# Side-chain swaps in a minibinder against a ParD antitoxin

The target is a type II toxin-antitoxin system ParD family antitoxin from Cyanophyceae, possibly one domain of it: MNVILAIPEDLQTYIESQIKAGAYTSAVEYFLDLVQQDRHRKQAQVKLENLLQEGLDSDSEPVTAEYWQNLRASIQ

The starting minibinder has 72 residues: SKEILGRKKGAKGSKYLAFYIAENGVEALSRLSKERIDKALEVIKEVREKADKDPIGKEIVDEIEKALKAAQ

Co-folded model of the target and the binder:
């Protein structure tokens, strides 16, 4: 996919500063990194929302001392 | 005790909240809407009784609740 962007002058100055400061080699590399970061953030939020809904809807597990021990181990 | 063996609504949700916080940090909760924070607190309430009877469970659920309330 090829995309042509018309970028306002004040954003051009900002983008150039970010390329220099952030060790990017090009505006394309900078934009792709921003899109990936946005995608990863949205994916994490969607996953949490789906898990909360599933937990409320489907929900039952035995809650034993072993359950808590295993949970602690998994989140460390 | 028989409560240790019982099944609890919300156990799966509390587990997934713990995983999410461990992976993403508590700051990730601040992006959730108020409605979703309230739903997550409801999930924690469902397991609270069982969690409070186990030292590890109480610690985990207390930390999750603290993070959710800070994100309100």
């Amino acid at each position: 996919m090829n995309v042509i962007l018309a970028i306002p002058e004040d954003l051009q100055t900002y983008i150039e500063s970010q390329i220099k400061a952030g060790a990017y080699t090009s505006a394309v590399e900078y934009f792709l990194d921003l899109v990936q970061q946005d995608r990863h953030r949205k994916q994490a939020q969607v996953k949490l929302e789906n898990l909360l809904q599933e937990g409320l809807d489907s929900d039952s597990e035995p809650v034993t001392a072993e359950y808590w021990q295993n949970l602690r181990a998994s989140i460390q | 005790s028989k409560e240790i063996l019982g099944r609890k609504k919300g156990a799966k949700g509390s587990k997934y909240l713990a995983f999410y916080i461990a992976e993403n940090g508590v700051e990730a909760l601040s992006r959730l809407s108020k409605e979703r924070i309230d739903k997550a607190l409801e999930v924690i309430k469902e397991v609270r009784e069982k969690a409070d009877k186990d030292p590890i469970g109480k610690e985990i659920v207390d930390e999750i609740e603290k993070a959710l309330k800070a994100a309100q």

The site spans a target helix bearing L48, L51, L52 and L56, a short target strand from E61 to V63, and another target helix bearing Y67, W68, L71 and I75. The binder pairs its own strand with the target's and sets its helices against the rest.

Every structure here, and every gain, loss or lack of change in binding, is computed rather than measured. Each mutant is made from and compared with the current lead, initially the starting design. Residues belong to the binder unless marked as the target's.

## K8W/Y20V

Strand residue K8 makes a backbone hydrogen bond with target E61 and touches target V63. Y20, in helix 1, rests on target A44 and L48. What follows from enlarging one and shrinking the other?

Result: The mutant is expected to be a weaker binder. It cannot be placed reliably on the target, so neither swap can be singled out.

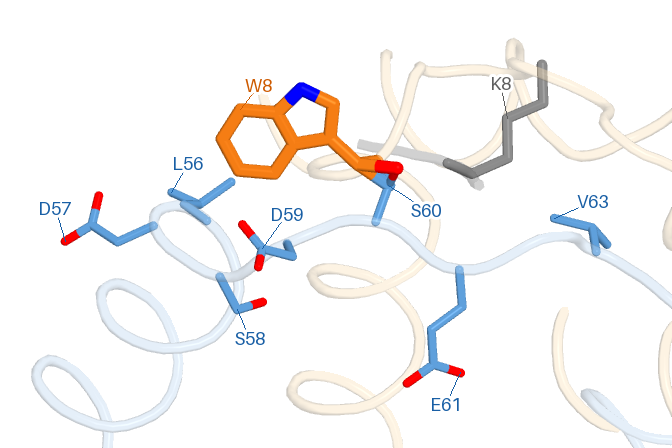
K8W near target S60, E61 and V63, with the old side chain gray, the new one orange and target residues blue. Here and below, any dashes link polar atoms that lie close in one sampled model; only those that persist from model to model count as bonds in the text.

## A11L/I56E

A11, in helix 1, contacts target E61 and Y67, while I56, in helix 4, lies against target W68 and R72. How do leucine and glutamate fare here?

Result: Computed binding goes down sharply, and no dependable pose emerges. A charge against the target's tryptophan may be costly, but this pair does not isolate that effect.

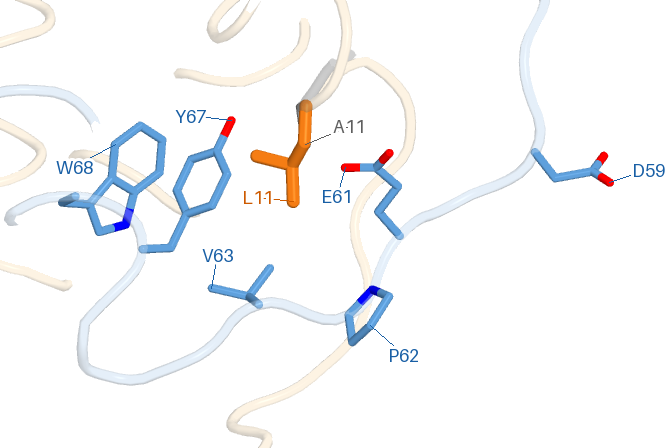
A11L beside target E61, V63 and Y67.

## K8A

K8 pairs with the backbone of target E61 and leans on target V63. What happens when its side chain is cut to a methyl group?

Result: The swap is expected to enhance affinity, and this mutant becomes the current lead. A8 keeps the backbone bond, and L5 gains one with target V63, although K15 loses its salt bridge to target E61. A small side chain may let the strands pair more fully.

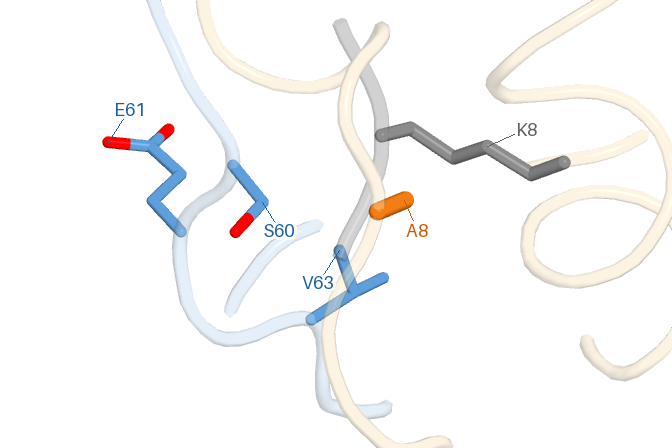
K8A opposite target S60, E61 and V63.

## A11L/K50P

A11 touches target E61 and Y67, and K50, in helix 3, only grazes target V63 and W68. What does leucine do with proline as its partner?

Result: Computed binding goes up, and both swaps join the current lead. L11 keeps alanine's contacts and reaches target V63, which P50 also meets, while G10 gains a backbone bond with target G55. Better nonpolar cover of that valine may explain the gain, though the credit cannot be divided. Leucine's acceptance here points to I56E as the earlier problem.

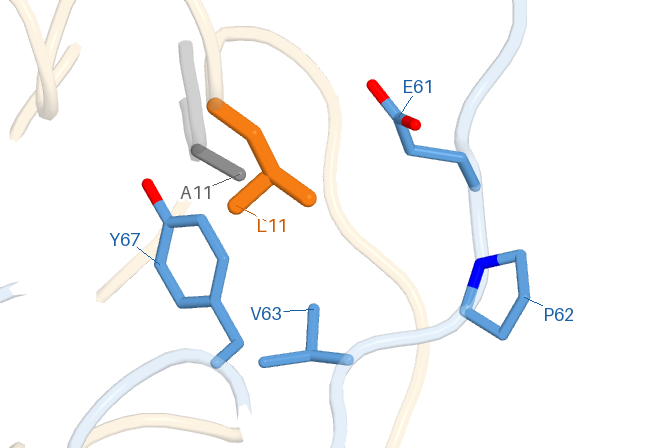
A11L near target E61, V63 and Y67, with the old binder overlaid on the new pose.

## A18G

A18, in helix 1, sits against target L71 and I75. Does its lone methyl group matter?

Result: Removing it is expected to reduce affinity greatly. G18 holds no steady target contact, and R7 and L11 lose contacts too. Glycine probably both leaves a hydrophobic gap and loosens the helix.

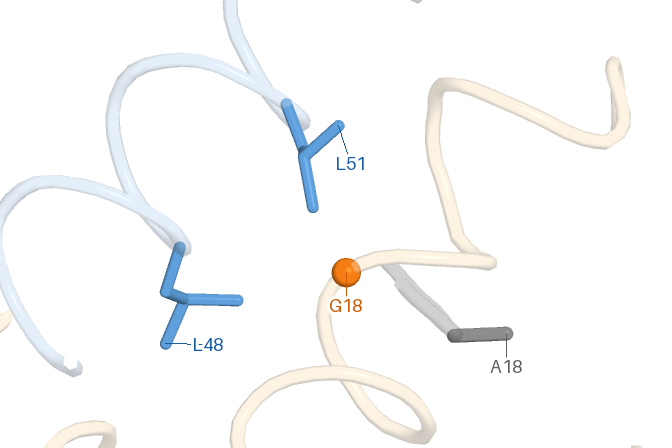
A18G with target L48 and L51, the old binder overlaid on the new pose.

## Y16A

Y16, in helix 1, spreads across target K47, L48 and L51. What is the effect of removing its ring?

Result: The mutant is expected to be a stronger binder and becomes the current lead. A16 touches only target L51, but K12 now reaches target E54 and L17 meets target L52. The ring may have kept its neighbours from settling against the target helix.

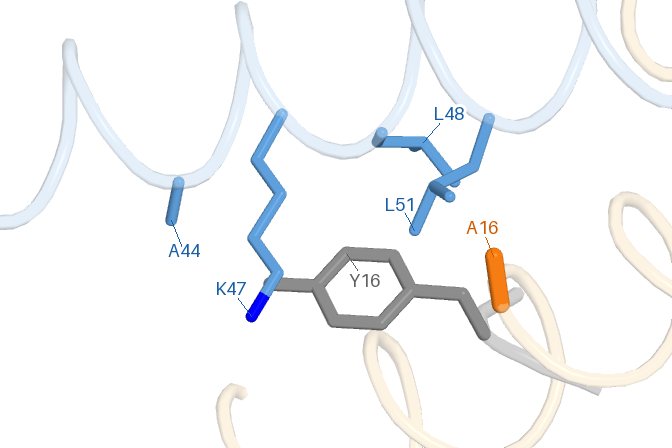
Y16A facing target K47, L48 and L51.

## L17F

Next along helix 1, L17 contacts target L48 and L52. How does an aromatic side chain compare?

Result: Computed binding drops steeply. F17 merely brushes target L48, and R7, L11 and K12 shed contacts. The rigid ring probably fits poorly where leucine sits, disturbing the helix's seating.

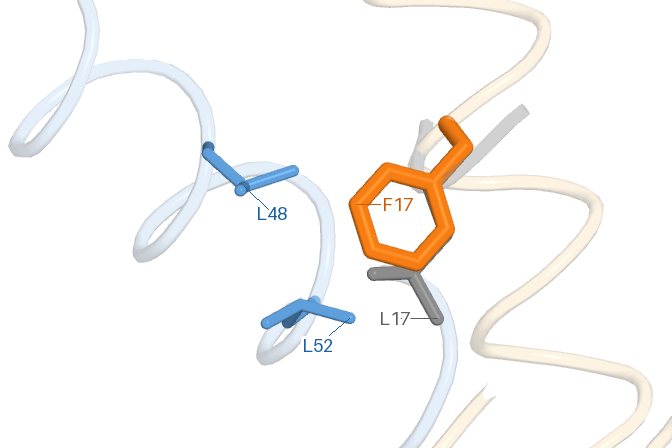
L17F beside target L48 and L52.

## K15R

K15, in helix 1, lies on target L71. Does a different positive side chain change anything?

Result: Predicted binding stays about the same, so the current lead stands. R15 skims target Y67 and L71, apparently gaining little from its guanidinium group.

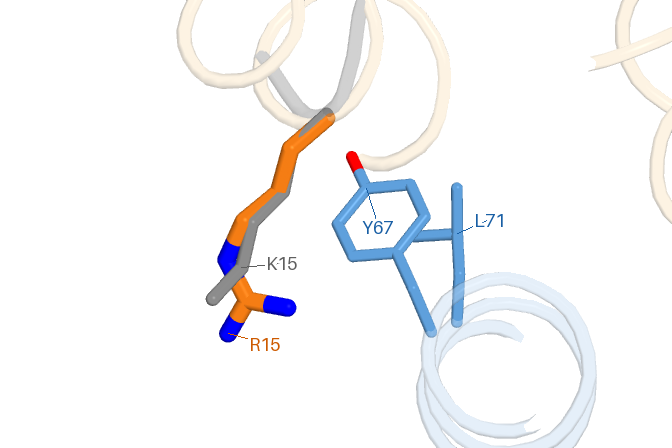
K15R near target Y67 and L71.

## F19I

F19, in helix 1, touches target S74 and I75. What if a branched side chain replaces the ring?

Result: Expected affinity is essentially unchanged, and F19 stays. I19 makes only glancing contact with target I75, suggesting that the ring's packing contributes little.

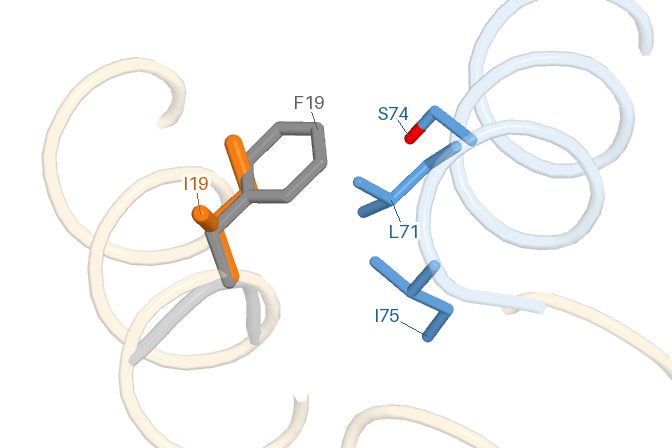
F19I near target L71, S74 and I75.

## G10M/I60E

Loop residue G10 bonds to the backbone of target G55, and I60, in helix 4, rests on target L71 and R72. How do methionine and glutamate compare?

Result: This is expected to be a far weaker binder, with no trustworthy pose. The loop may need glycine's flexibility, or glutamate may be too buried despite the nearby arginine.

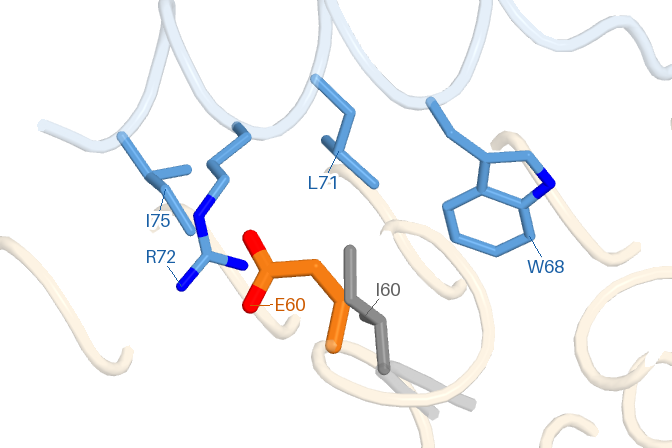
I60E among target W68, L71, R72 and I75.

## Y20V

Y20 reaches from helix 1 to target A44, Q45 and L48. What does valine do on its own?

Result: Computed binding goes down. V20 scarcely reaches target L48 and seems too short to cover the surface that tyrosine does.

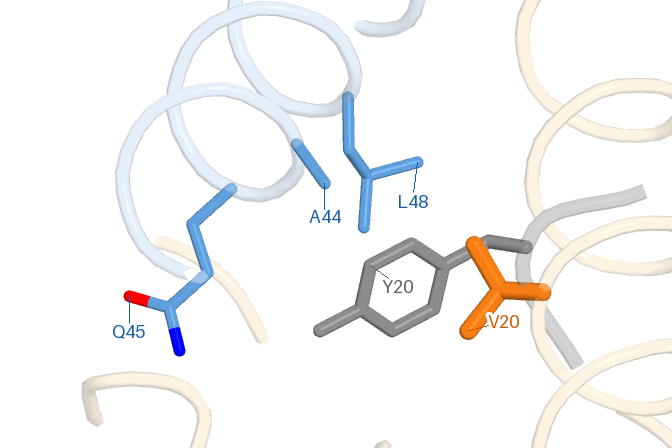
Y20V facing target A44, Q45 and L48.

## D54Y

D54, in the loop before helix 4, touches target A65 and W68. What comes of putting a tyrosine there?

Result: Computed binding holds level, and the swap is not kept. Y54 retains both contacts and adds a hydrogen bond to target Q69, while I56 loses touch with that residue. These changes may offset each other.

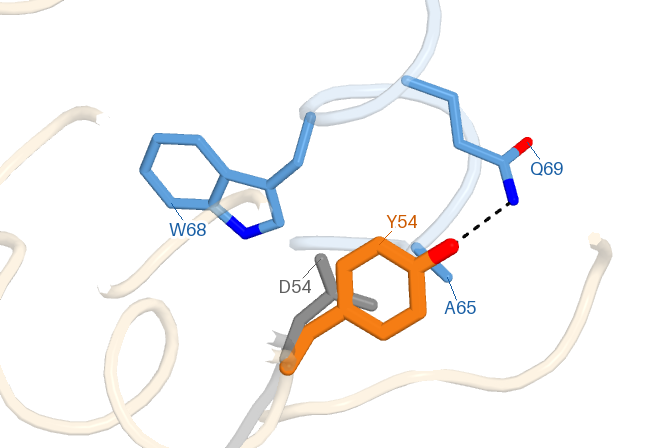
D54Y beside target A65, W68 and Q69.

## A8Y/K12F

A8 pairs with the backbone of target E61. K12, in helix 1, touches target L51 and forms a salt bridge with target E54. How do aromatic rings fare at both positions?

Result: The pair is expected to reduce affinity severely, and the binder's placement becomes uncertain. Crowding at the strand, as is possible with K8W, or loss of the salt bridge could be responsible.

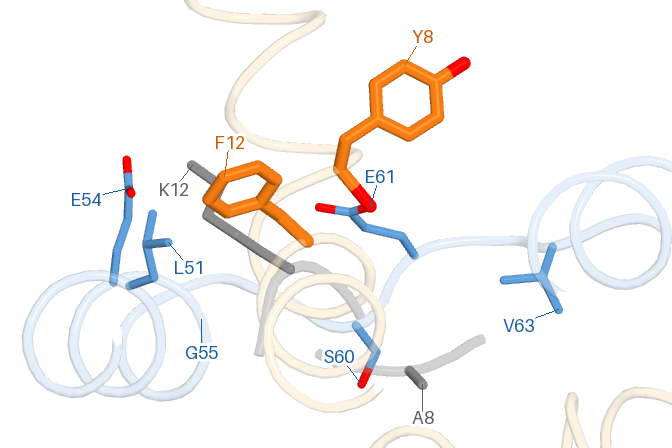
A8Y/K12F near target L51, E54, E61 and V63.

## V43Y

V43, in helix 3, meets target L52 and L56. What does a larger side chain do against these leucines?

Result: Computed binding falls a long way. No reliable pose shows why, but tyrosine is plausibly too large for the space valine fills.

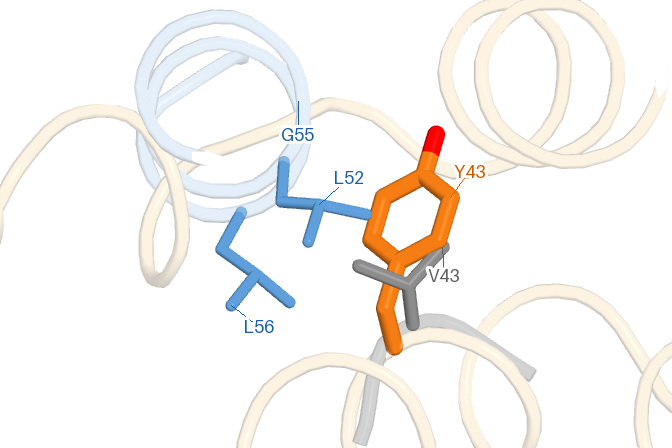
V43Y near target L52, G55 and L56, with the mutant overlaid on the earlier design's pose.

## I4M

I4, in the loop before the strand, touches target P62. Does unbranched methionine behave differently?

Result: The mutant is expected to bind about as well, and I4 remains. M4 touches the same proline, so either nonpolar side chain seems adequate. A new backbone bond between E3 and target A65 brings no evident benefit.

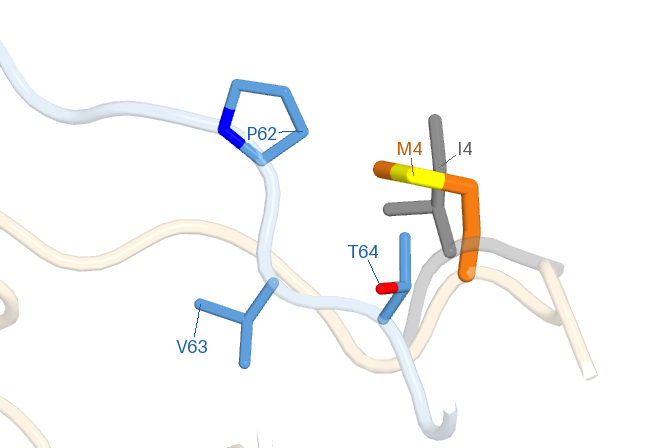
I4M beside target P62, V63 and T64.

## K2H

K2, near the binder's N terminus, lightly brushes target T64 and E66. What does histidine change?

Result: Predicted affinity hardly moves, leaving the current lead in place. H2 only grazes target T64, as befits a peripheral position.

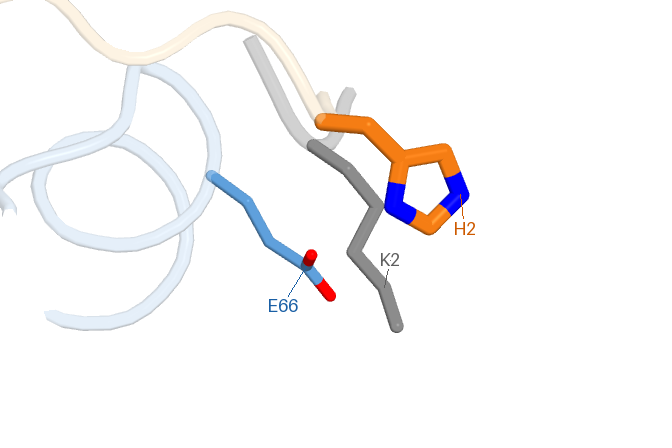
K2H near target E66.

## E3N/R36I

Loop residue E3 skims target V63, T64 and A65. R36, in helix 3, touches target Q45 and forms a salt bridge with target E49. What happens without these two charges?

Result: Computed binding is about the same, and neither swap is kept. N3 bonds to the backbone of target A65, while I36 still touches target E49 without the salt bridge. Either the bridge matters little or the new bond compensates.

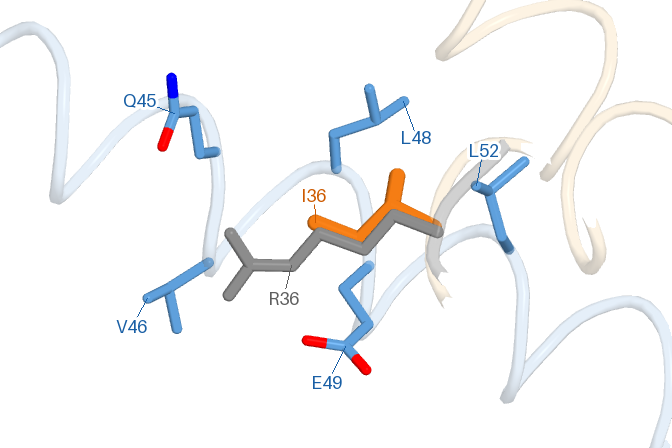
R36I near target Q45, E49 and L52.

## K9Q

K9, in the loop after the strand, makes faint contact with target G55, L56, S58, D59 and S60. How does neutral glutamine compare?

Result: The mutant is expected to be a much weaker binder. Q9 gains a backbone hydrogen bond to target S58, and I4 replaces L5 in pairing with target V63, suggesting a shifted strand. Lost attraction to the acidic target loop may contribute, but the local contacts alone do not explain so large a drop.

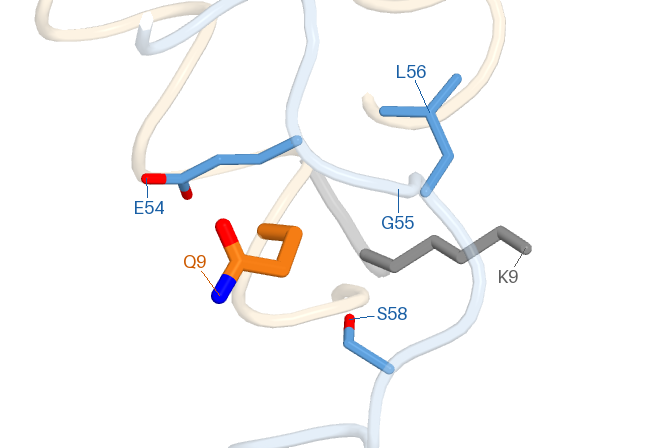
K9Q near target G55, L56 and S58, with the old binder overlaid on the new pose.

## R36T/A51L

In helix 3, R36 touches target Q45 and pairs its charge with target E49, while A51 rests on target W68. What do threonine and leucine do together?

Result: These swaps are expected to reduce affinity. T36 hydrogen-bonds to target E49 and L51 stays on target W68, but G10 loses its bond to target G55, and I60 shifts from target L71 to target W68. Leucine's bulk or the lost salt bridge may be at fault.

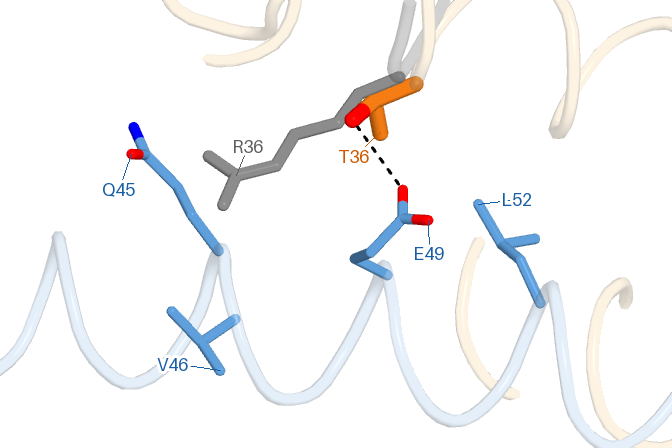
R36T near target Q45, E49 and L52.

## K8A/A11L/Y16A/K50P

The best design overall carries these four swaps and has a confidently modelled interface. It is expected to be a far stronger binder than the start.

Its sequence is: SKEILGRAKGLKGSKALAFYIAENGVEALSRLSKERIDKALEVIKEVREPADKDPIGKEIVDEIEKALKAAQ

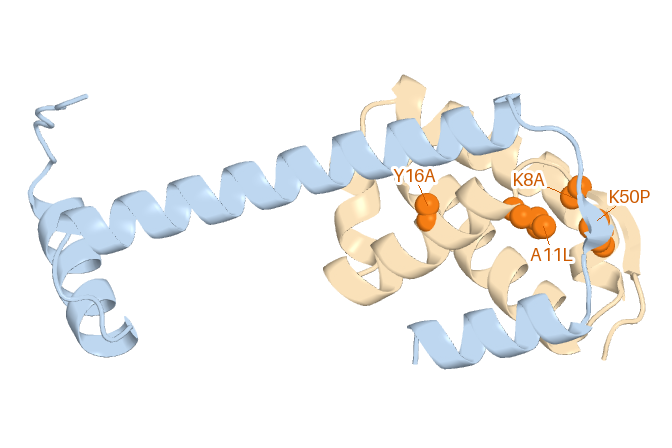
The final complex, with the target pale blue, the binder pale orange and side chains that differ from the start as orange spheres.

## What this target wants from a binder

The predictions favor backbone pairing of binder positions 5, 6 and 8 with target V63 and E61, with small alanine at position 8, followed by a loop that keeps K9 and probably G10. L11 and P50, favored as a pair, cover target V63.

Against the target's leucine-rich helix, they favor closely fitted side chains: small at 16, leucine at 17, a long aromatic at 20 and compact valine at 43. On the other helix, A18 meets target L71 and I75, while nonpolar I56 and I60 lie on target W68 and L71 respectively. K12, R36 and E59 form salt bridges, though no mutant isolates their value. Positions 2, 4, 15, 19 and 54 tolerate the alternatives tried.

The predictions argue against rings at 17 and 43, glycine at 18, valine at 20 and glutamine at 9. Less certainly, because the evidence comes from paired swaps, they also disfavor aromatics at 8 and glutamate at 56 or 60.